Nanobody mutations against a helicase associated domain

The target was a helicase associated domain-containing protein from Streptomycetaceae.

Target: MQPLQAPSPTPAAGRAAKGPSKASQAFQRGLAALTQYIAREGHHRVPRSHTEQITVEGEVTPVRLGVFMSNTKQRRDKLGDPQRAALRELGIEWA

Starting nanobody, numbered sequentially like the target: QVQLVESGGGSVQAGGSLRLSCAASGSTSSASIYGWFRQAPGKEREGVAALDPTIDFAYYADSVKGRFTVSLDNAKNTVYLQMNSLKPEDTALYYCAAFGRSGRRGSGPGIEGYWGQGTQVTVSA

This is the structural model for those sequences.
Amino acid sequence: MQPLQAPSPTPAAGRAAKGPSKASQAFQRGLAALTQYIAREGHHRVPRSHTEQITVEGEVTPVRLGVFMSNTKQRRDKLGDPQRAALRELGIEWA
Amino acid sequence: QVQLVESGGGSVQAGGSLRLSCAASGSTSSASIYGWFRQAPGKEREGVAALDPTIDFAYYADSVKGRFTVSLDNAKNTVYLQMNSLKPEDTALYYCAAFGRSGRRGSGPGIEGYWGQGTQVTVSA
């Protein structure tokens, strides 16, 4: 199995855009891992202990996806609108 | 409501090619992931290839990498699976699926995605 590549940071839109923050990069890796999990499994019921291997810039990188899902759900009131929208686009109902 | 209709299945000899199509129709709810899955008799359903156009990602199972290509035609709202160098082991019922689009808070059933009825692919030795 080849892991789905993690998304690149958002490209500049005609002007220099700031690179993603460390927190934003961690969230983007969680989204990439979730995307890959859904693509492989056909659902998003991720076991709490599950670790998903994704490819970031050619390197296989583990993401603790079960923990990511649990922590993000617990802290869902702290999500910004773009993060909430991204999760909803993947079918996460509590976001 | 999204309705997915697969086409392009059939019988082919090993080494041959087929292109599957999946037309999405119905109301405009945007899915984030469009994928192809397959299930052979006596086996569990497995993900074959998928595309997430919102983040420009593609996924391929190891067993099909280099032989299959997934693509999306936005104008036609159609996802394709080009299958080359087919092997008898690729014989299966192939499903198109779409995932994503959150429901209202507390209103959606558990999300299993939208699935087509499937199109049969049979590869003879």

Every structure and binding outcome here was computed, and none was measured.

The first design, Asp52Trp + Phe57Leu + Tyr59His, was predicted to bind less strongly than the starting nanobody, the initial incumbent. In the binder's CDR2 loop, Asp52 had grazed target Thr35 and Leu90, Phe57 had rested on target Leu4, and Tyr59 on target Ala39 and Arg40. The variant could not be placed reliably; smaller side chains at 57 and 59, or crowding by tryptophan, might have been responsible.

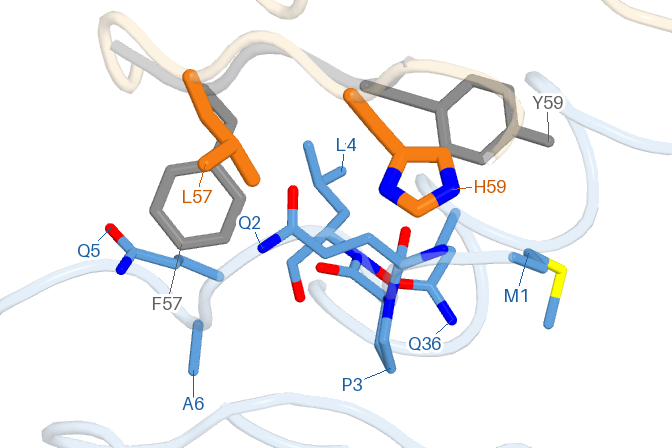
Tyr59His and Phe57Leu, overlaid on the earlier pose near target Leu4 and Gln36, with old side chains gray, new ones orange and target residues blue. Here and below, any dashes link polar atoms that lie close in one sampled model; the text goes by what most predictions agree on, which may be fewer bonds.

Phe57Tyr alone reduced predicted binding. It kept the ring that had lain against target Leu4, yet left the pose uncertain. The added hydroxyl may have been costly to bury beside a hydrocarbon side chain.

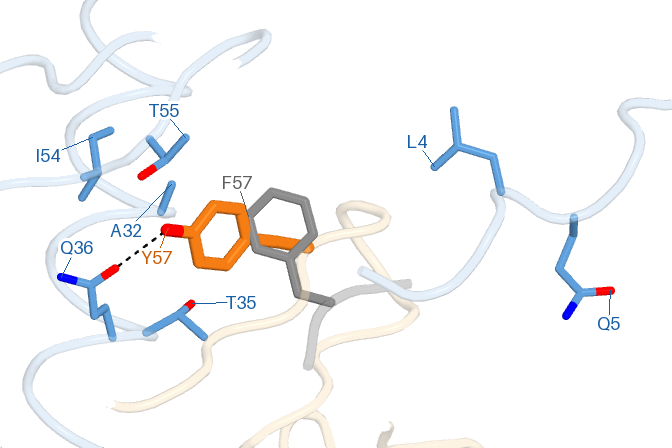
Phe57Tyr near target Leu4, Thr35 and Gln36.

When Phe99Val + Ser102Asp + Arg104Lys was introduced into CDR3, predicted binding declined. Phe99 had covered target Ile38 and Gly42, whereas Ser102 had no regular partner and Arg104 only brushed target Glu93. No dependable pose emerged. Losing the ring was a plausible cause, although it was not isolated.

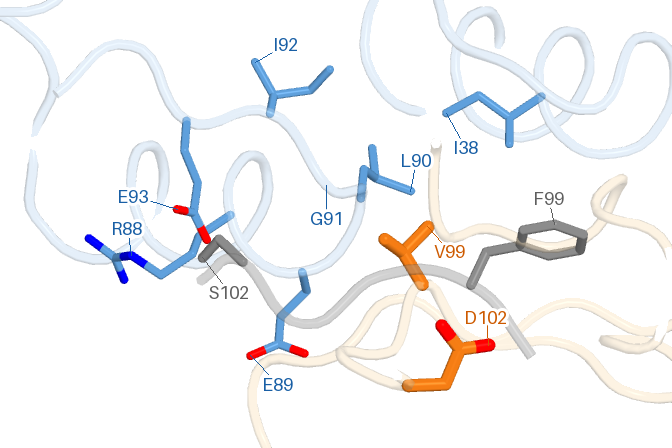
Phe99Val and Ser102Asp near target Ile38, Glu89 and Glu93.

With Ser32Asp in CDR1, the target was predicted to be engaged worse than by the incumbent. Serine had touched target Glu89 and hydrogen-bonded to its backbone. The variant's placement was unclear, but a carboxylate beside that glutamate could have been repelled.

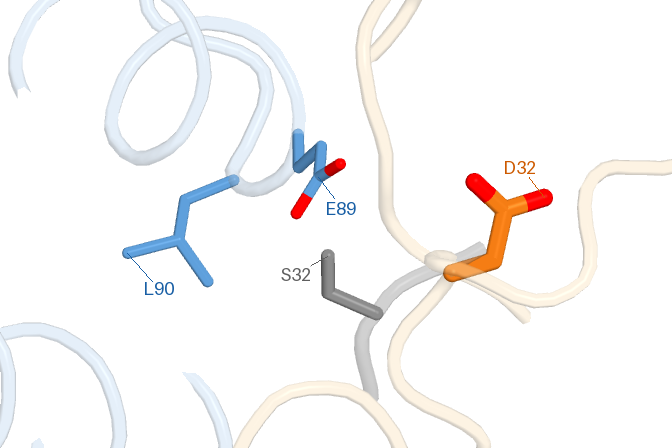
Ser32Asp beside target Glu89 and Leu90.

The Phe57Thr form performed worse than the incumbent in the predictions and lacked a convincing pose. Threonine, short and partly polar, probably could not replace the broad nonpolar face offered to target Leu4.

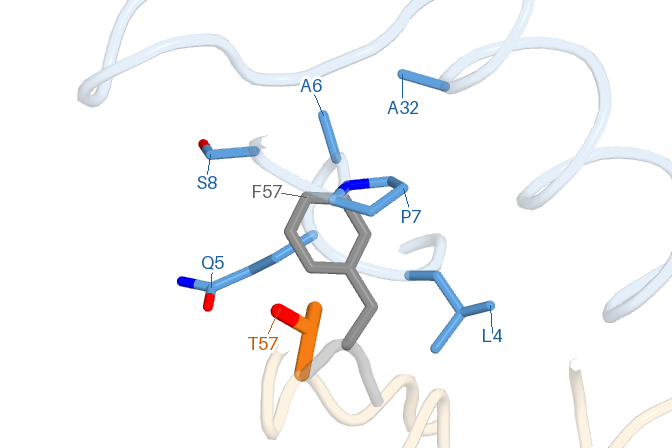
Phe57Thr near target Leu4 and Gln5.

The Arg105Gly + Glu112Gln variant was expected to bind less strongly than the incumbent. In CDR3, Arg105 had barely reached target Glu93, while Glu112 had formed a salt bridge with target Arg45. Glutamine keeps glutamate's shape without its charge, so a lost ion pair was a likely explanation, though the pose was unresolved and the glycine may have contributed.

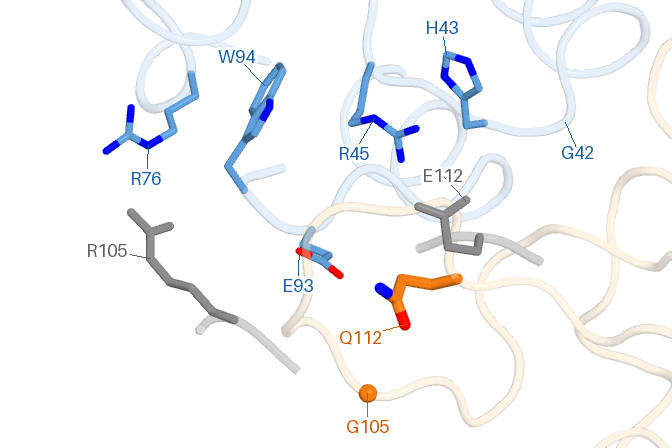
Glu112Gln and Arg105Gly near target Arg45 and Glu93.

Asp52Leu lowered predicted binding. A hydrophobic residue might have seemed suited to target Thr35 and Leu90, which the aspartate had skimmed, but no trustworthy pose resulted. Those faint contacts did not explain the loss.

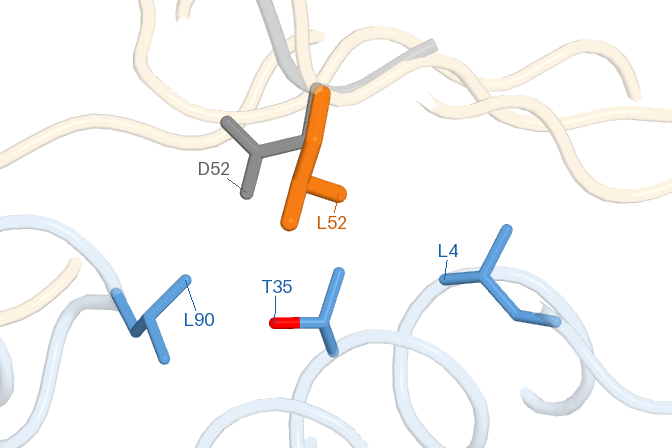
Asp52Leu, overlaid on the earlier pose near target Thr35 and Leu90.

On introducing Tyr59His + Arg101Asn + Gly108Ser, modelled binding fell, and the complex was poorly defined. In CDR3, Gly108 had no lasting contact, and Arg101 had hydrogen-bonded to target Glu89 backbone to backbone, a link asparagine could also make. Suspicion therefore fell, without proof, on the smaller ring at 59, facing target Ala39 and Arg40.

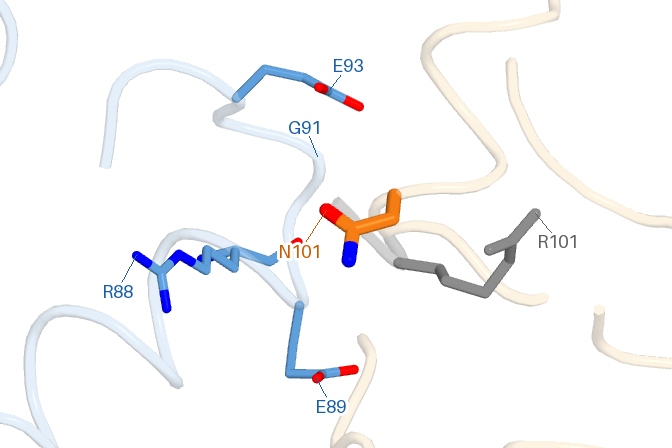
Arg101Asn near target Arg88 and Glu89.

With Ser32Ala in place, the target was engaged better in the predictions, and this design became the incumbent. Alanine gave up the hydrogen bond to target Glu89 and only lightly touched that residue and target Leu90. Taken with the aspartate result, this suggested a preference for a small, uncharged group; serine's bond may not have repaid the cost of shedding water.

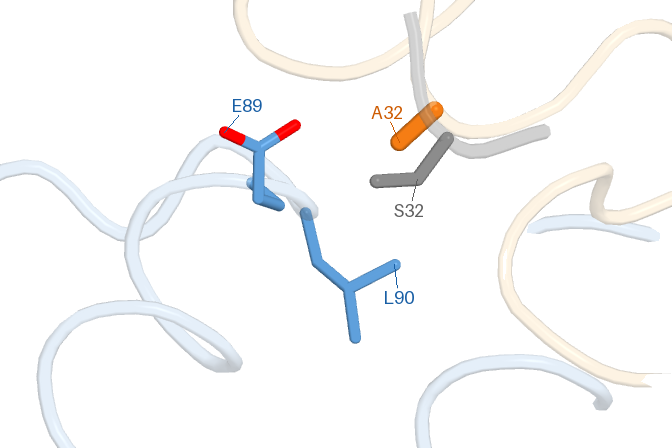
Ser32Ala beside target Glu89 and Leu90.

The Ile33Thr + Tyr59Trp form was computed to perform far worse than the incumbent, with no settled pose. Ile33 of CDR1 had nestled against target Thr35, Ile38 and Leu90, and Tyr59 by then lay against target Met1, Gln36, Ala39 and Arg40. Either polarity in the first, largely nonpolar site or extra bulk in the second could have done the damage.

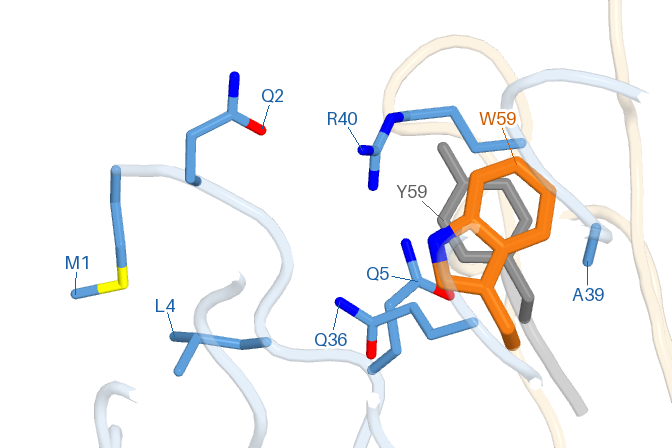
Tyr59Trp near target Gln36, Ala39 and Arg40.

For Tyr59Lys + Phe99Ser, predicted binding was far weaker than the incumbent's. Both aromatic rings were gone, from target Ala39 and Arg40 on one side and target Ile38 and Gly42 on the other, and the pose was indeterminate. Lysine may also have been repelled by the arginine.

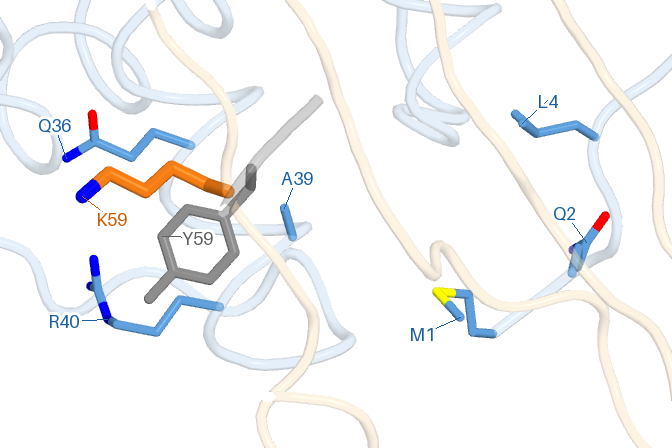
Tyr59Lys near target Ala39 and Arg40.

Pro53Ala + Thr54Ser + Ala58Thr boosted predicted binding, and all three were carried forward. None of these CDR2 positions had held a steady contact. Afterwards Thr58 just reached target Gln2, and binder Lys65 settled against target Met1. The loop may have been seated better, but no single mutation could be credited.

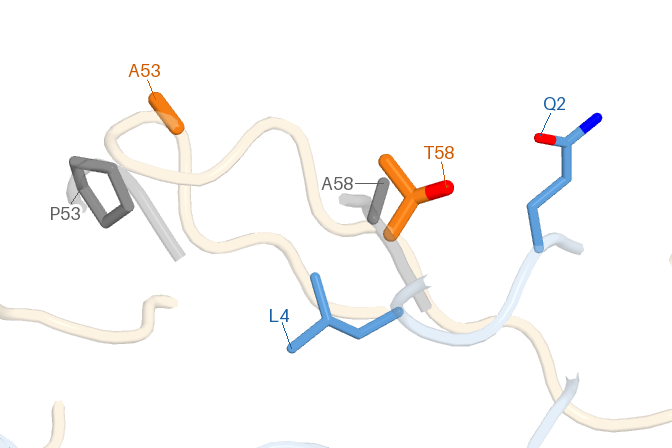
Ala58Thr and Pro53Ala near target Gln2 and Leu4.

When Ala31Val + Ile111Tyr was introduced, predicted binding improved greatly, giving a new incumbent. Position 31, in CDR1, had no regular partner before or after, and Tyr111, in CDR3, gave up isoleucine's contacts with target His44 and Glu93. Elsewhere, binder Arg101 gained packing against target Glu89, and binder Glu112 against target His44 and Arg45. The benefit therefore appeared indirect, perhaps arising from loop shape, and could have come from either mutation.

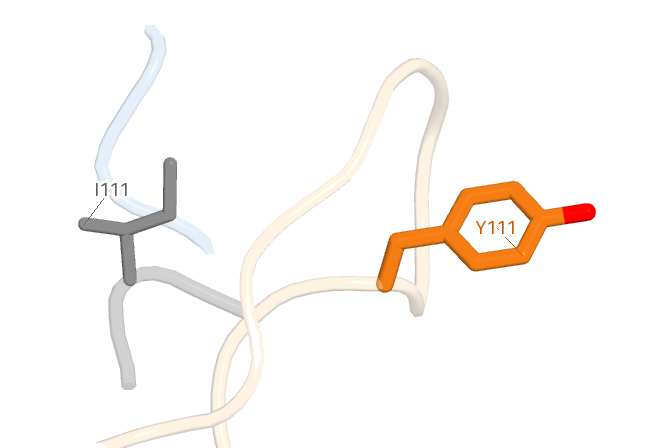
Ile111Tyr, with the old binder overlaid on the new pose and no target residue close enough to draw.

With Val31Pro, the modelled engagement was far worse than the incumbent's. Neither residue held a steady contact, but binder Glu112 lost its packing on target His44, while binder Arg101 regained its backbone bond to target Glu89. Proline restricts the backbone and may have distorted CDR1, with effects spreading across the interface.

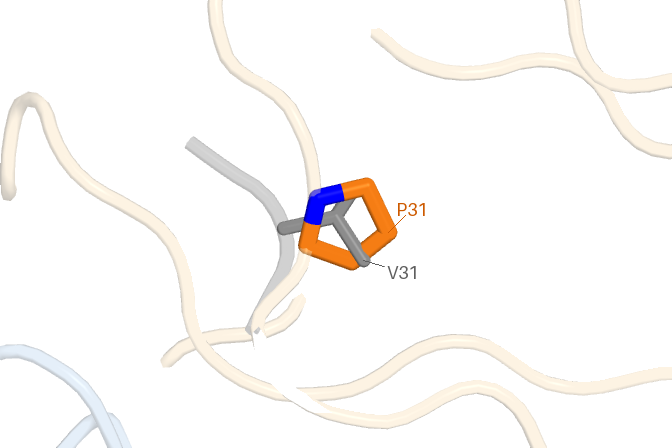
Val31Pro, with no target residue close enough to draw.

The Glu112Tyr form fared far worse than the incumbent in the predictions. Glutamate had lain along target His43, His44 and Arg45, pairing with the arginine's charge, and tyrosine yielded no credible pose. Together with the earlier glutamine design, this pointed to a need for negative charge.

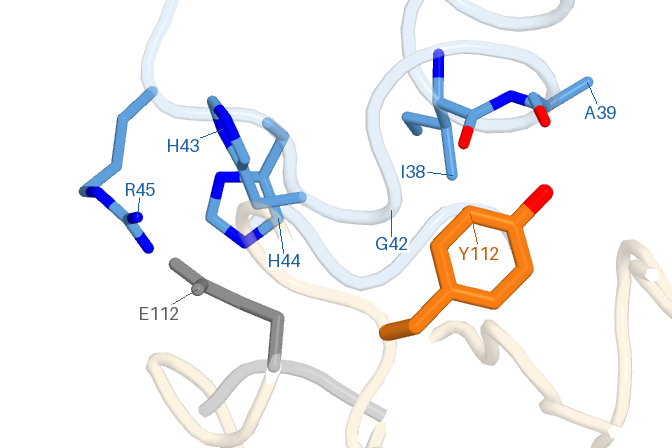
Glu112Tyr, overlaid on the earlier pose near target His43, His44 and Arg45.

The Gly103His variant was predicted to bind about as strongly as the incumbent, which was retained. Both residues merely brushed target Glu93, so this CDR3 position seemed to have room for a ring but little use for it.

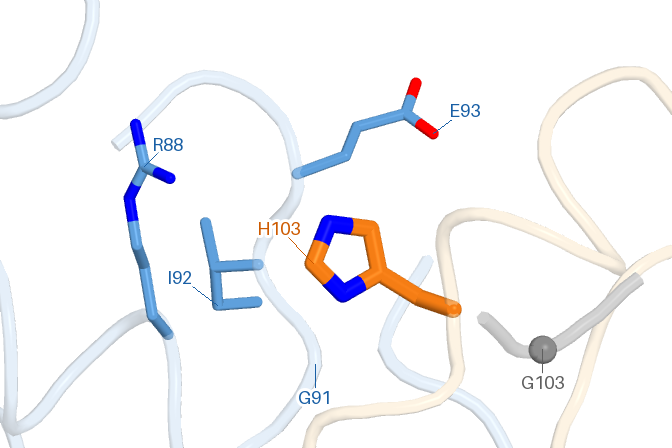
Gly103His near target Glu93.

Arg101Asn alone scarcely altered predicted binding and was not adopted. Arginine had leaned on target Arg88 and Glu89, forming a salt bridge with the latter. In a shifted pose, asparagine kept the Arg88 contact and bonded to Glu89 backbone to backbone, which may have compensated.

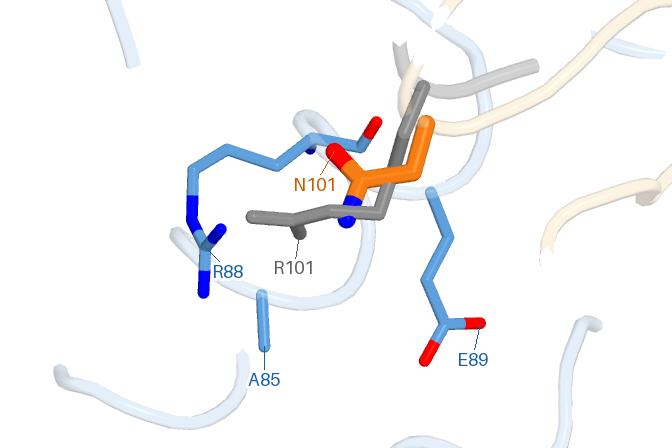
Arg101Asn near target Ala85, Arg88 and Glu89.

When Ile55Tyr was introduced into CDR2, predicted binding declined, and the incumbent stayed. Isoleucine had glanced off target Thr35, and tyrosine found no consistent partner. So small a change in contacts did not readily explain the result.

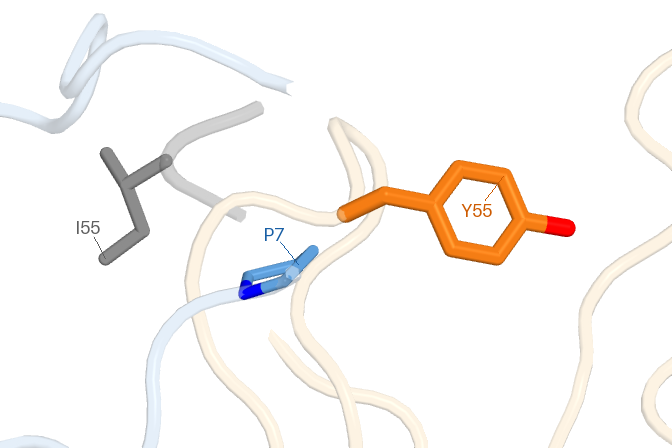
Ile55Tyr, with the old binder overlaid on the new pose, near target Pro7.

The best design overall carried Ala31Val + Ser32Ala + Pro53Ala + Thr54Ser + Ala58Thr + Ile111Tyr. It had a confidently modelled interface and was predicted to bind far better than the starting nanobody.

Final nanobody: QVQLVESGGGSVQAGGSLRLSCAASGSTSSVAIYGWFRQAPGKEREGVAALDASIDFTYYADSVKGRFTVSLDNAKNTVYLQMNSLKPEDTALYYCAAFGRSGRRGSGPGYEGYWGQGTQVTVSA

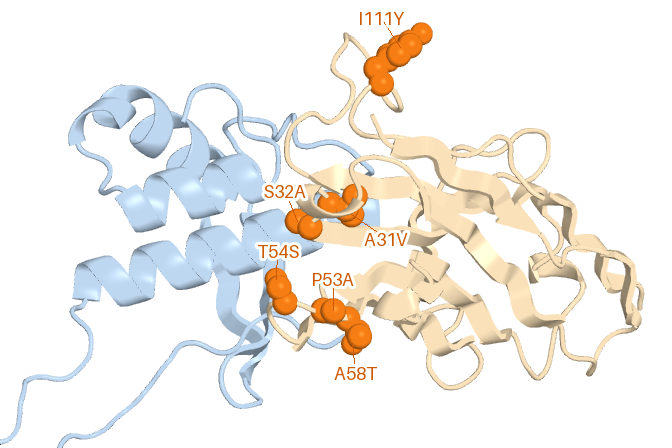
The final complex, with the target pale blue, the binder pale orange and side chains that differ from the start as orange spheres.

For this target, the predictions favored nonpolar and aromatic cover over the helix spanning Thr35 to Glu41 and its surroundings. Binder Ile33 met target Thr35, Ile38 and Leu90; binder Phe57 met target Pro3, Thr35, Gln36 and Ala39; binder Tyr59 met target Ala39 and Arg40; and binder Phe99 met target Ile38 and Gly42. Of these, only Phe57 was tested alone. Binder Ala50 and the framework's Phe37, Gly47 and Trp115 added contacts along target Ala39 to Gly42. At the edges, the predictions favored glutamate at binder position 112, opposite target Arg45, and alanine at 32, while 101 accepted arginine or asparagine beside target Arg88 and Glu89.

They disfavored replacing the central hydrophobic residues, removing the charge at 112, or placing an acid at 32, proline at 31, leucine at 52 or tyrosine at 55. The predicted gains came from changes around the main contacts that left the central side chains intact.